# Nanobody variants against an Enterococcus DUF2969 family protein

The starting design was a 116-residue nanobody modelled against a DUF2969 family protein from Enterococcus, where it lay across a strand and a helix. All structures and binding outcomes here were computed, not measured.

Target sequence: MAKKNKDIQVQIQDAQKQVNGKTIEVIQLVIGKKIIGELIPDGKNFQIFVDGNSLGAAKSLDDGIEAVIRNWNLHD

Starting nanobody: EVQLVESGGGLVQPGRSLTLSCAASGFTYIYNLVGWYRQAPGKQRELVAAIDGGVLVYADSVKGRFTISRDNAKNSIYLQMNSLRPEDTALYYCAAWVRALDENYWGQGTQVTVSS

Predicted structure:
Amino acid sequence: MAKKNKDIQVQIQDAQKQVNGKTIEVIQLVIGKKIIGELIPDGKNFQIFVDGNSLGAAKSLDDGIEAVIRNWNLHD
Amino acid sequence: EVQLVESGGGLVQPGRSLTLSCAASGFTYIYNLVGWYRQAPGKQRELVAAIDGGVLVYADSVKGRFTISRDNAKNSIYLQMNSLRPEDTALYYCAAWVRALDENYWGQGTQVTVSS
Repeated sequence: MAKKNKDIQVQIQDAQKQVNGKTIEVIQLVIGKKIIGELIPDGKNFQIFVDGNSLGAAKSLDDGIEAVIRNWNLHD
Repeated sequence: EVQLVESGGGLVQPGRSLTLSCAASGFTYIYNLVGWYRQAPGKQRELVAAIDGGVLVYADSVKGRFTISRDNAKNSIYLQMNSLRPEDTALYYCAAWVRALDENYWGQGTQVTVSS
């Protein structure tokens, strides 16, 4: 029978990365030790990346988080 | 129209616990992401915890101390805050994001102050 007493936990954390010698701010979504997606602030928007692939831009942090989670759910 | 009302904030000593509640009224949509943000004086608003379906999101700073949960029958979400620290002092906001509308809804905030 299906087990329903435990949800998937994702950690969201700020990180800095060097890209072409510049330090950029990145917001990472992590399950365990795996980064399942990243959001990069870009003006008032957030650029969405999963496994090195752009998924476009989100107009808010919440939109970006949901986009990463949706992408992760579609592959499971 | 959706309204979000927070409650449960207050002044507590370090190491103690509080439970925040957020009640939604007027909500007629399946919301996608619902959760808690906080803003301390002089700092940017930050995500604390959120729920999207069966996925729970936590900021690293509260991992293991805070637990988010929901009660869909009461249209409510909760934030159980254990082992409170002075750094948790902030105005805590309930927020909901509805993908179909691409709209965020925010409550008025409830103050949590952790001090001796």

Numbering is sequential along each chain and follows no antibody scheme. The nanobody's CDR2 and adjoining framework paired backbone to backbone with the target strand at I8, V10 and I12. CDR1, CDR3 and framework residue Y37 faced the target helix, which presented acidic D62, D63 and E66, hydrophobic I65 and I69, and basic R70. Each round mutated the parent, meaning the best design so far.

## The loops facing the helix

Round 1 made W97→N in CDR3, where the tryptophan had rested against target D62, D63 and E66. Predicted binding was weaker, and the parent stayed. The variant could not be placed reliably, but a small amide probably covered less of the helix than the broad indole had.

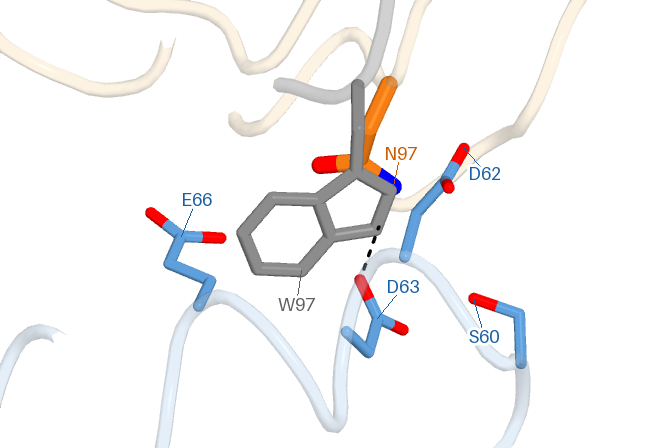
W97→N beside target S60, D62, D63 and E66, with the old side chain gray, the new one orange and target residues blue. Only one of the repeated predictions is pictured each time, with dashes for its possible hydrogen bonds; the description keeps to bonds found in a majority of the models.

Round 2 tried L33→I + N104→Y. In CDR1, L33 had touched target D62 and I65, while N104 in CDR3 had hydrogen-bonded to target D62. By the model, the variant was far less likely to bind, and its position was uncertain. A differently branched side chain at 33 or a bulky ring at 104 may have fitted poorly around target D62.

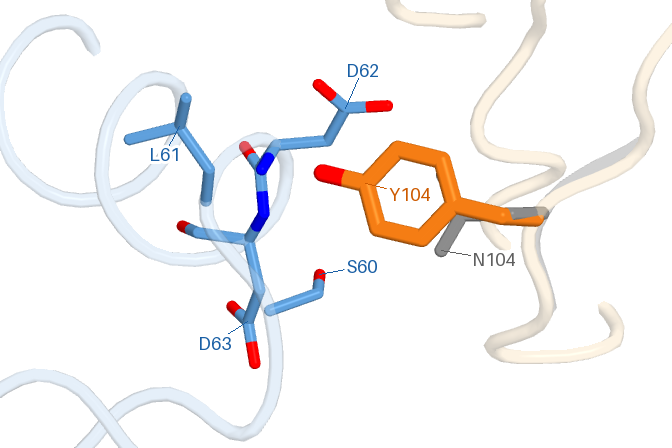
N104→Y laid onto the parent's pose, with target S60, L61, D62 and D63.

Round 3 combined D52→W + R99→Q. The CDR2 aspartate had touched target I69 near the like-charged E66; the CDR3 arginine had formed a salt bridge with target E66 and leaned on R70. The pair was predicted to be deleterious. No dependable structure emerged, though glutamine could not have kept the salt bridge and tryptophan may have crowded the helix.

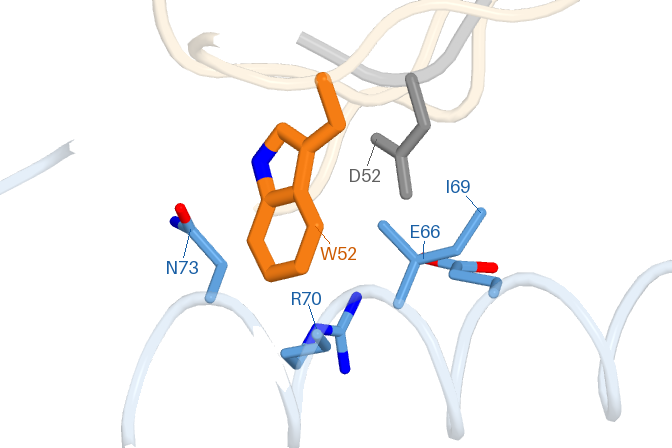
D52→W with target E66, I69, R70 and N73.

Round 4 changed the same aspartate alone, D52→G, removing the side chain beside target E66 and I69. The result was a large predicted loss, with no trustworthy pose to explain it. Any relief of charge repulsion was apparently outweighed, perhaps by lost packing or a more flexible CDR2.

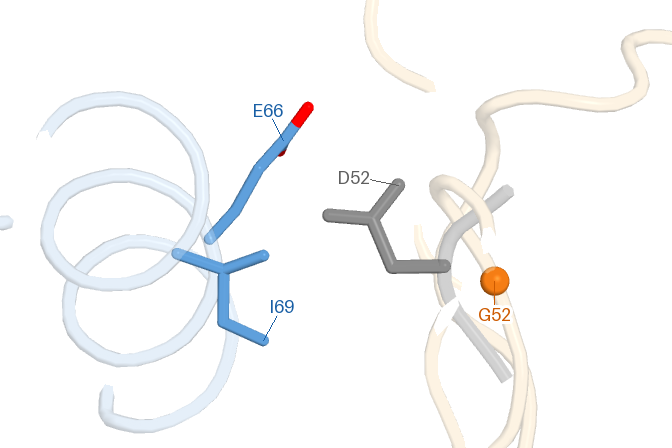
D52→G with target E66 and I69.

## CDR2 at the start of the target strand

Round 5 made G54→F at a glycine whose backbone had hydrogen-bonded to that of target I8. This was expected to hurt, and the starting design remained the parent. The model found no convincing placement; a large, wholly nonpolar ring may have been ill suited to the charged target loop nearby.

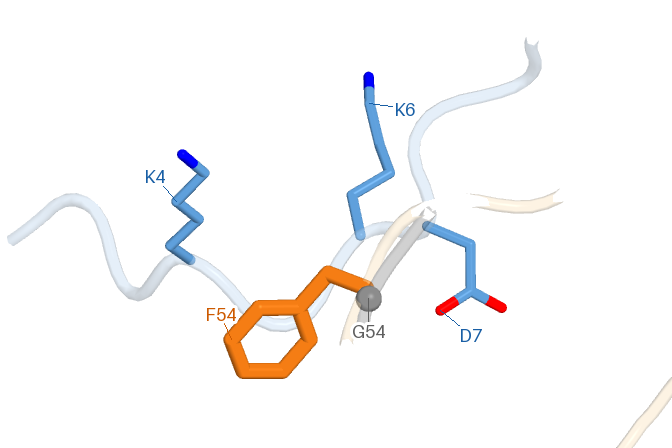
G54→F with target K4, K6 and D7.

Round 6 tested I30→S + G54→N, changing that glycine opposite target I8 along with a CDR1 isoleucine that had no consistent target contact. Predicted binding was stronger, and the variant became the parent. N54 kept the backbone pairing and added a hydrogen bond to the backbone of target K6. S30 made no steady contact, and binder R99 stopped leaning on target R70. A polar side chain plausibly suited this loop, although neither mutation was tested alone.

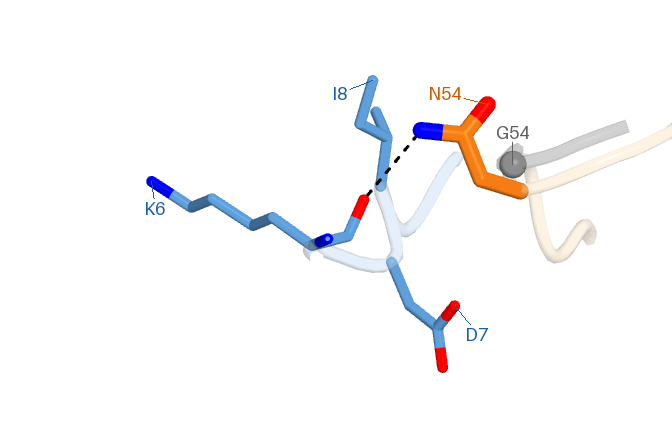
G54→N with target K6, D7 and I8.

## CDR3, the acidic patch and their neighbours

Round 7 introduced Y31→E + W97→R. The CDR1 tyrosine had lacked a steady contact, and the tryptophan had covered target D62, D63 and E66. The pair gave a predicted gain and was carried forward. R97 covered the same residues and added salt bridges to target D63 and E66, while E31 only grazed target R70. Binder D52 gained a salt bridge to target R70, binder L33 reached target E66, and binder N104 traded its hydrogen bond to target D62 for one to D63. A long cation across the acidic patch was the likeliest explanation, though position 31 may have contributed.

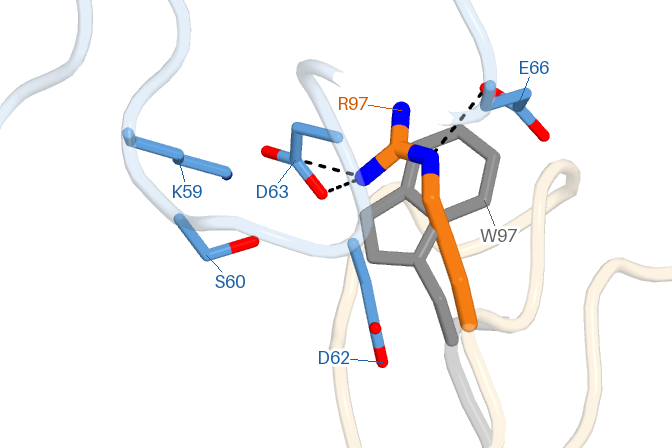
W97→R with target K59, S60, D62, D63 and E66.

Round 8 made Y58→T + N104→K. In this parent, Y58 paired through its backbone with target V10 and I12, and N104 hydrogen-bonded to target S60 and D63. Predicted binding was much weaker. T58 preserved the pairing, but K104 exchanged both hydrogen bonds for a salt bridge to target D62. Binder D102 also lost its links to target K59, and binder D60 its hydrogen bond to target Q11. One new charge pair seemingly could not repay these losses, whichever mutation caused them.

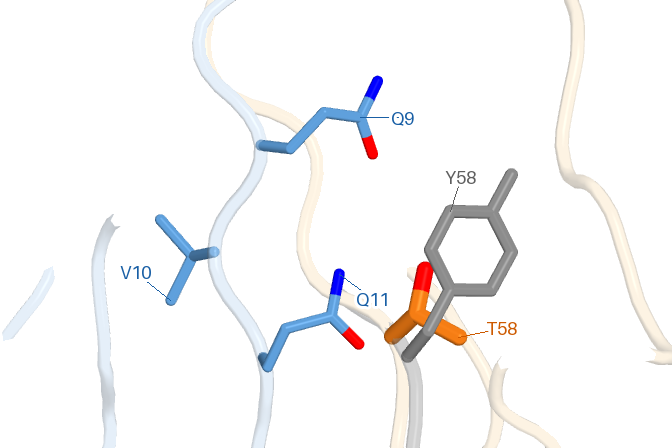
Y58→T with target Q9, V10 and Q11.

Round 9 tried R97→F + D102→G. The arginine had bridged target D63 and E66; the aspartate, near target D63, had held K59 through a salt bridge and a backbone hydrogen bond. The combination was predicted to be strongly deleterious. F97 still covered the patch and G102 kept the backbone bond, but the salt bridges at both positions disappeared, as did that from binder D52 to target R70. Their combined loss probably explained the drop.

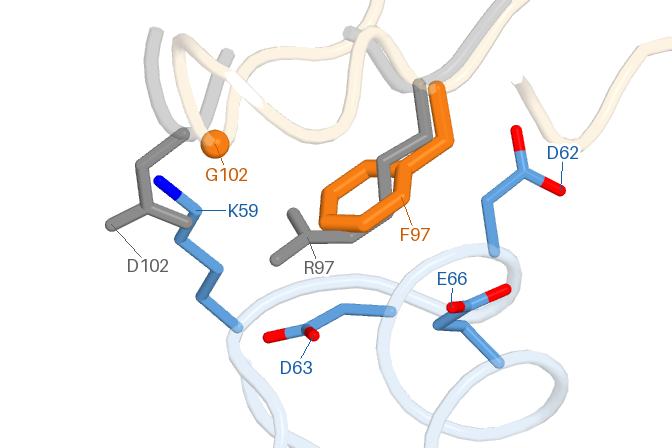
R97→F + D102→G with target K59, D62, D63 and E66.

Round 10 combined D52→L + R97→Y, replacing the aspartate that bridged target R70 near E66 and the arginine that bridged target D63 and E66. The pair was predicted to be neutral and was not kept. L52 packed against target E66 and I69, and Y97 lay over the acidic patch without salt bridges. Added packing and less repulsion at 52 may have offset the lost charge pairs.

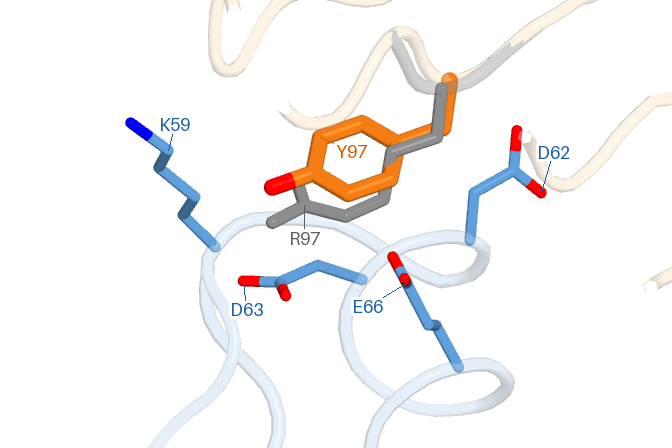
R97→Y with target K59, D62, D63 and E66.

Round 11 tested Y58→L + R97→K, at the tyrosine paired with target V10 and I12 and the arginine spanning target D62, D63 and E66. The variant was less likely to bind, by the model. L58 kept the pairing and K97 both salt bridges, but the lysine no longer touched target D62. The links from binder D52 to target R70 and from binder N104 to target D63 also went. Charge alone seemed insufficient, perhaps because arginine's flat guanidinium group offered more surface.

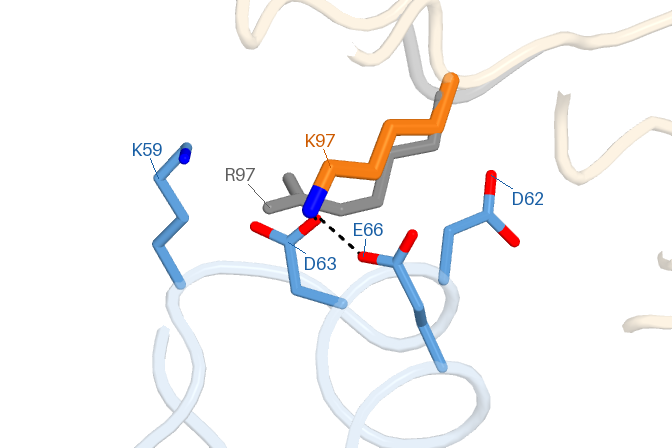
R97→K with target K59, D62, D63 and E66.

## The CDR2 turn and the CDR3 polar contacts

Round 12 made N54→H, where asparagine had hydrogen-bonded to the backbone of target K6 and I8. Predicted binding was about the same, so N54 stayed. Histidine lost the bond to target K6 but kept the pairing with I8 and also packed against it. The K6 bond therefore appeared replaceable by another contact.

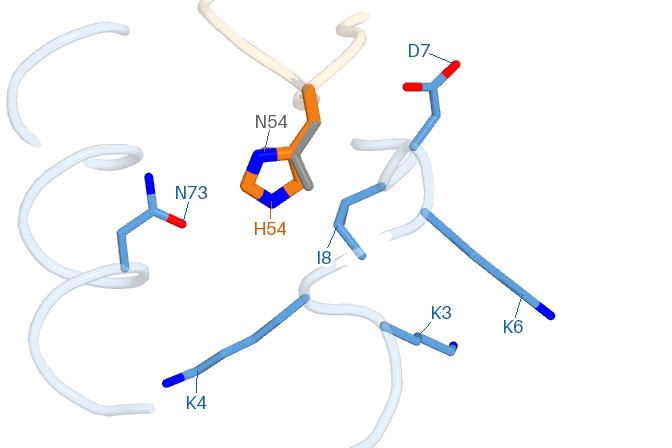
N54→H with target K3, K4, K6, D7, I8 and N73.

Round 13 tried V55→D + D102→E. The valine had rested on target I69, and the aspartate had engaged target K59. The pair was expected to hurt badly, and no reliable complex was obtained. Putting a carboxylate against a hydrophobic residue was a plausible cause, though the longer glutamate might also have upset the salt bridge.

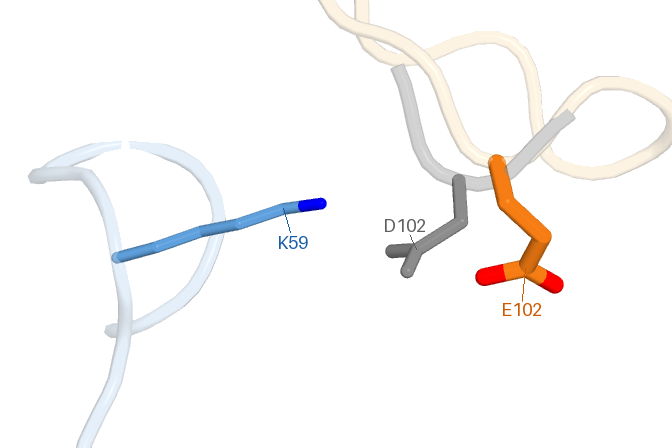
D102→E laid onto the parent's pose, with target K59.

Round 14 combined N54→D + R99→A, changing the residues that bonded to the target K6 backbone and bridged target E66, respectively. A large predicted loss followed. D54 retained only the pairing with target I8, and A99 scarcely reached target E66. Aspartate lacks asparagine's side-chain hydrogen-bond donor and alanine cannot form a salt bridge, so either could have contributed.

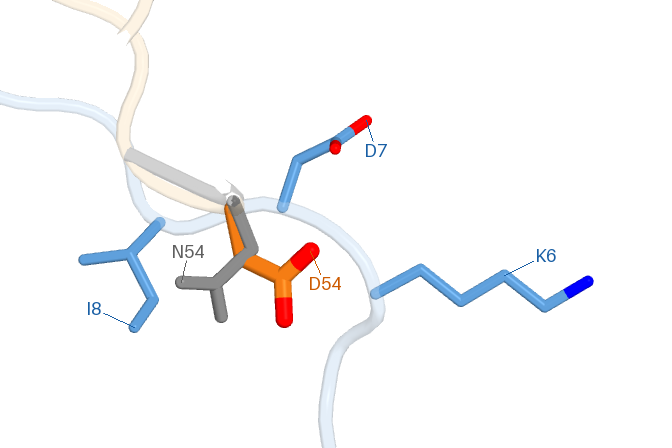
N54→D with target K6, D7 and I8.

Round 15 made N54→Q + N104→H. The first asparagine had bonded to target K6 and I8, the second to target S60 and D63. Predicted binding was weaker. Q54 kept the backbone pairing but missed target K6, while H104 kept both hydrogen bonds and touched target D62. Binder D60 and D102 lost hydrogen bonds to target Q11 and K59, respectively. The larger side chains may have nudged the interface out of alignment.

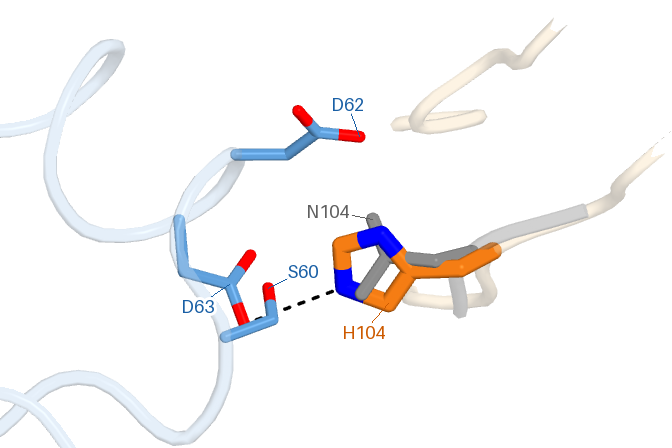
N104→H with target S60, D62 and D63.

## CDR1 and side chains along the helix and strand

Round 16 tested L33→T, at the leucine lying against target D62, I65 and E66. By the model, this variant was much less likely to bind. Threonine hydrogen-bonded to target E66 but gave up the packing. The position appeared to need leucine's reach and hydrophobic shape, which would also fit round 2.

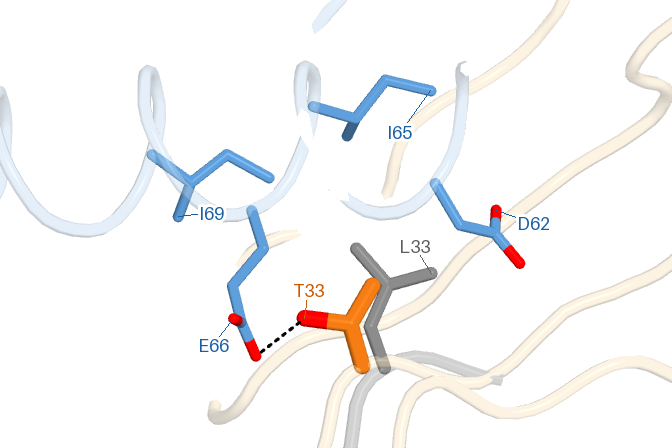
L33→T with target D62, I65, E66 and I69.

Round 17 made R97→F alone, replacing the arginine bridged to target D63 and E66. It was predicted to be deleterious. The ring covered the patch without salt bridges, binder D52 lost target R70, and binder N104 switched from target D63 to D62. This supported a role for arginine's charge, and suggested that D102→G had added to the larger loss in round 9.

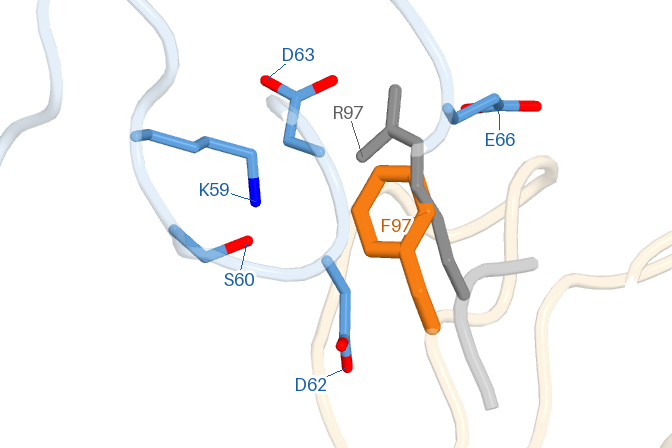
R97→F with target K59, S60, D62, D63 and E66.

Round 18 isolated Y58→L, where the backbone had paired with target V10 and I12. The mutation was predicted to be neutral, and the parent kept tyrosine. The pairing survived, as might be expected of main-chain bonds, and binder L56 gained a contact with target Q9. This pointed to R97→K as the likely source of the loss in round 11.

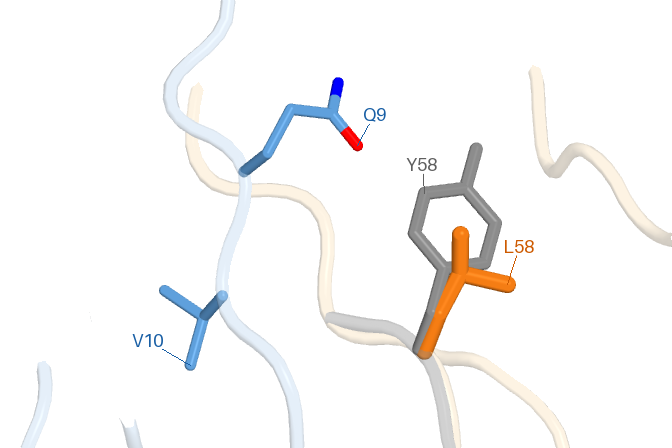
Y58→L with target Q9 and V10.

Round 19 made Y29→A, at a CDR1 tyrosine with no consistent target contact. It was predicted to be beneficial and was kept. Alanine made no steady contact either, so the contacts did not explain the gain.

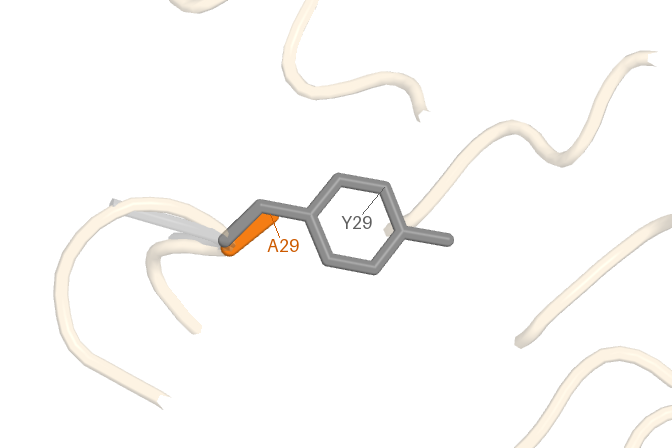
Y29→A, with no target residue near enough to draw.

## The interface as a whole

The best design was the round 19 variant, carrying Y29→A + I30→S + Y31→E + G54→N + W97→R. Its interface was modelled with confidence, and its predicted binding was far stronger than that of the start.

Final nanobody: EVQLVESGGGLVQPGRSLTLSCAASGFTASENLVGWYRQAPGKQRELVAAIDGNVLVYADSVKGRFTISRDNAKNSIYLQMNSLRPEDTALYYCAARVRALDENYWGQGTQVTVSS

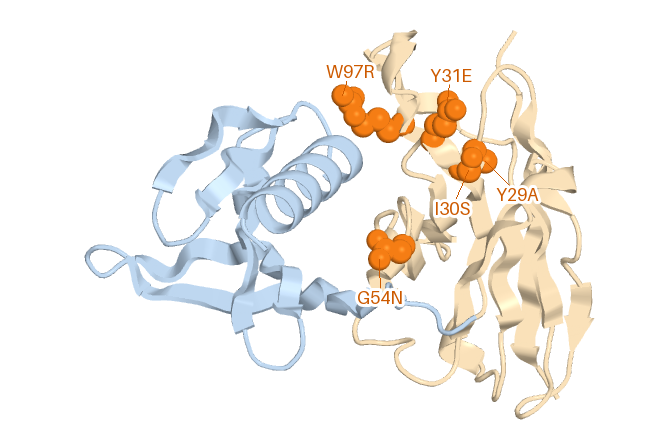
The final complex, with the target pale blue, the nanobody pale orange and side chains that differ from the start as orange spheres.

Along the target strand, the predictions favored backbone pairing from binder positions 54, 56, 58 and 60, with hydrophobic L47, V55 and V57 covering target I8, V10, I12 and nearby I69. Asparagine or histidine served at binder position 54, and tyrosine or leucine at 58.

Against the helix, they favored leucine at binder position 33 and arginine at 97, which combined coverage of the acidic patch with opposite charge. The best design also kept binder Y37 on target D62, R99 on target E66, D102 on target K59 and N104 on target D63, though none of these was varied alone. Away from the contacts, alanine was preferred to tyrosine at 29.

The predictions argued against threonine at 33, glycine at 52, phenylalanine at 54, and asparagine, phenylalanine or probably lysine at 97. Less certainly, because the evidence came from paired mutations, they disfavored an acid at 54 or 55, loss of charge at 99 or 102, and a larger side chain at 104.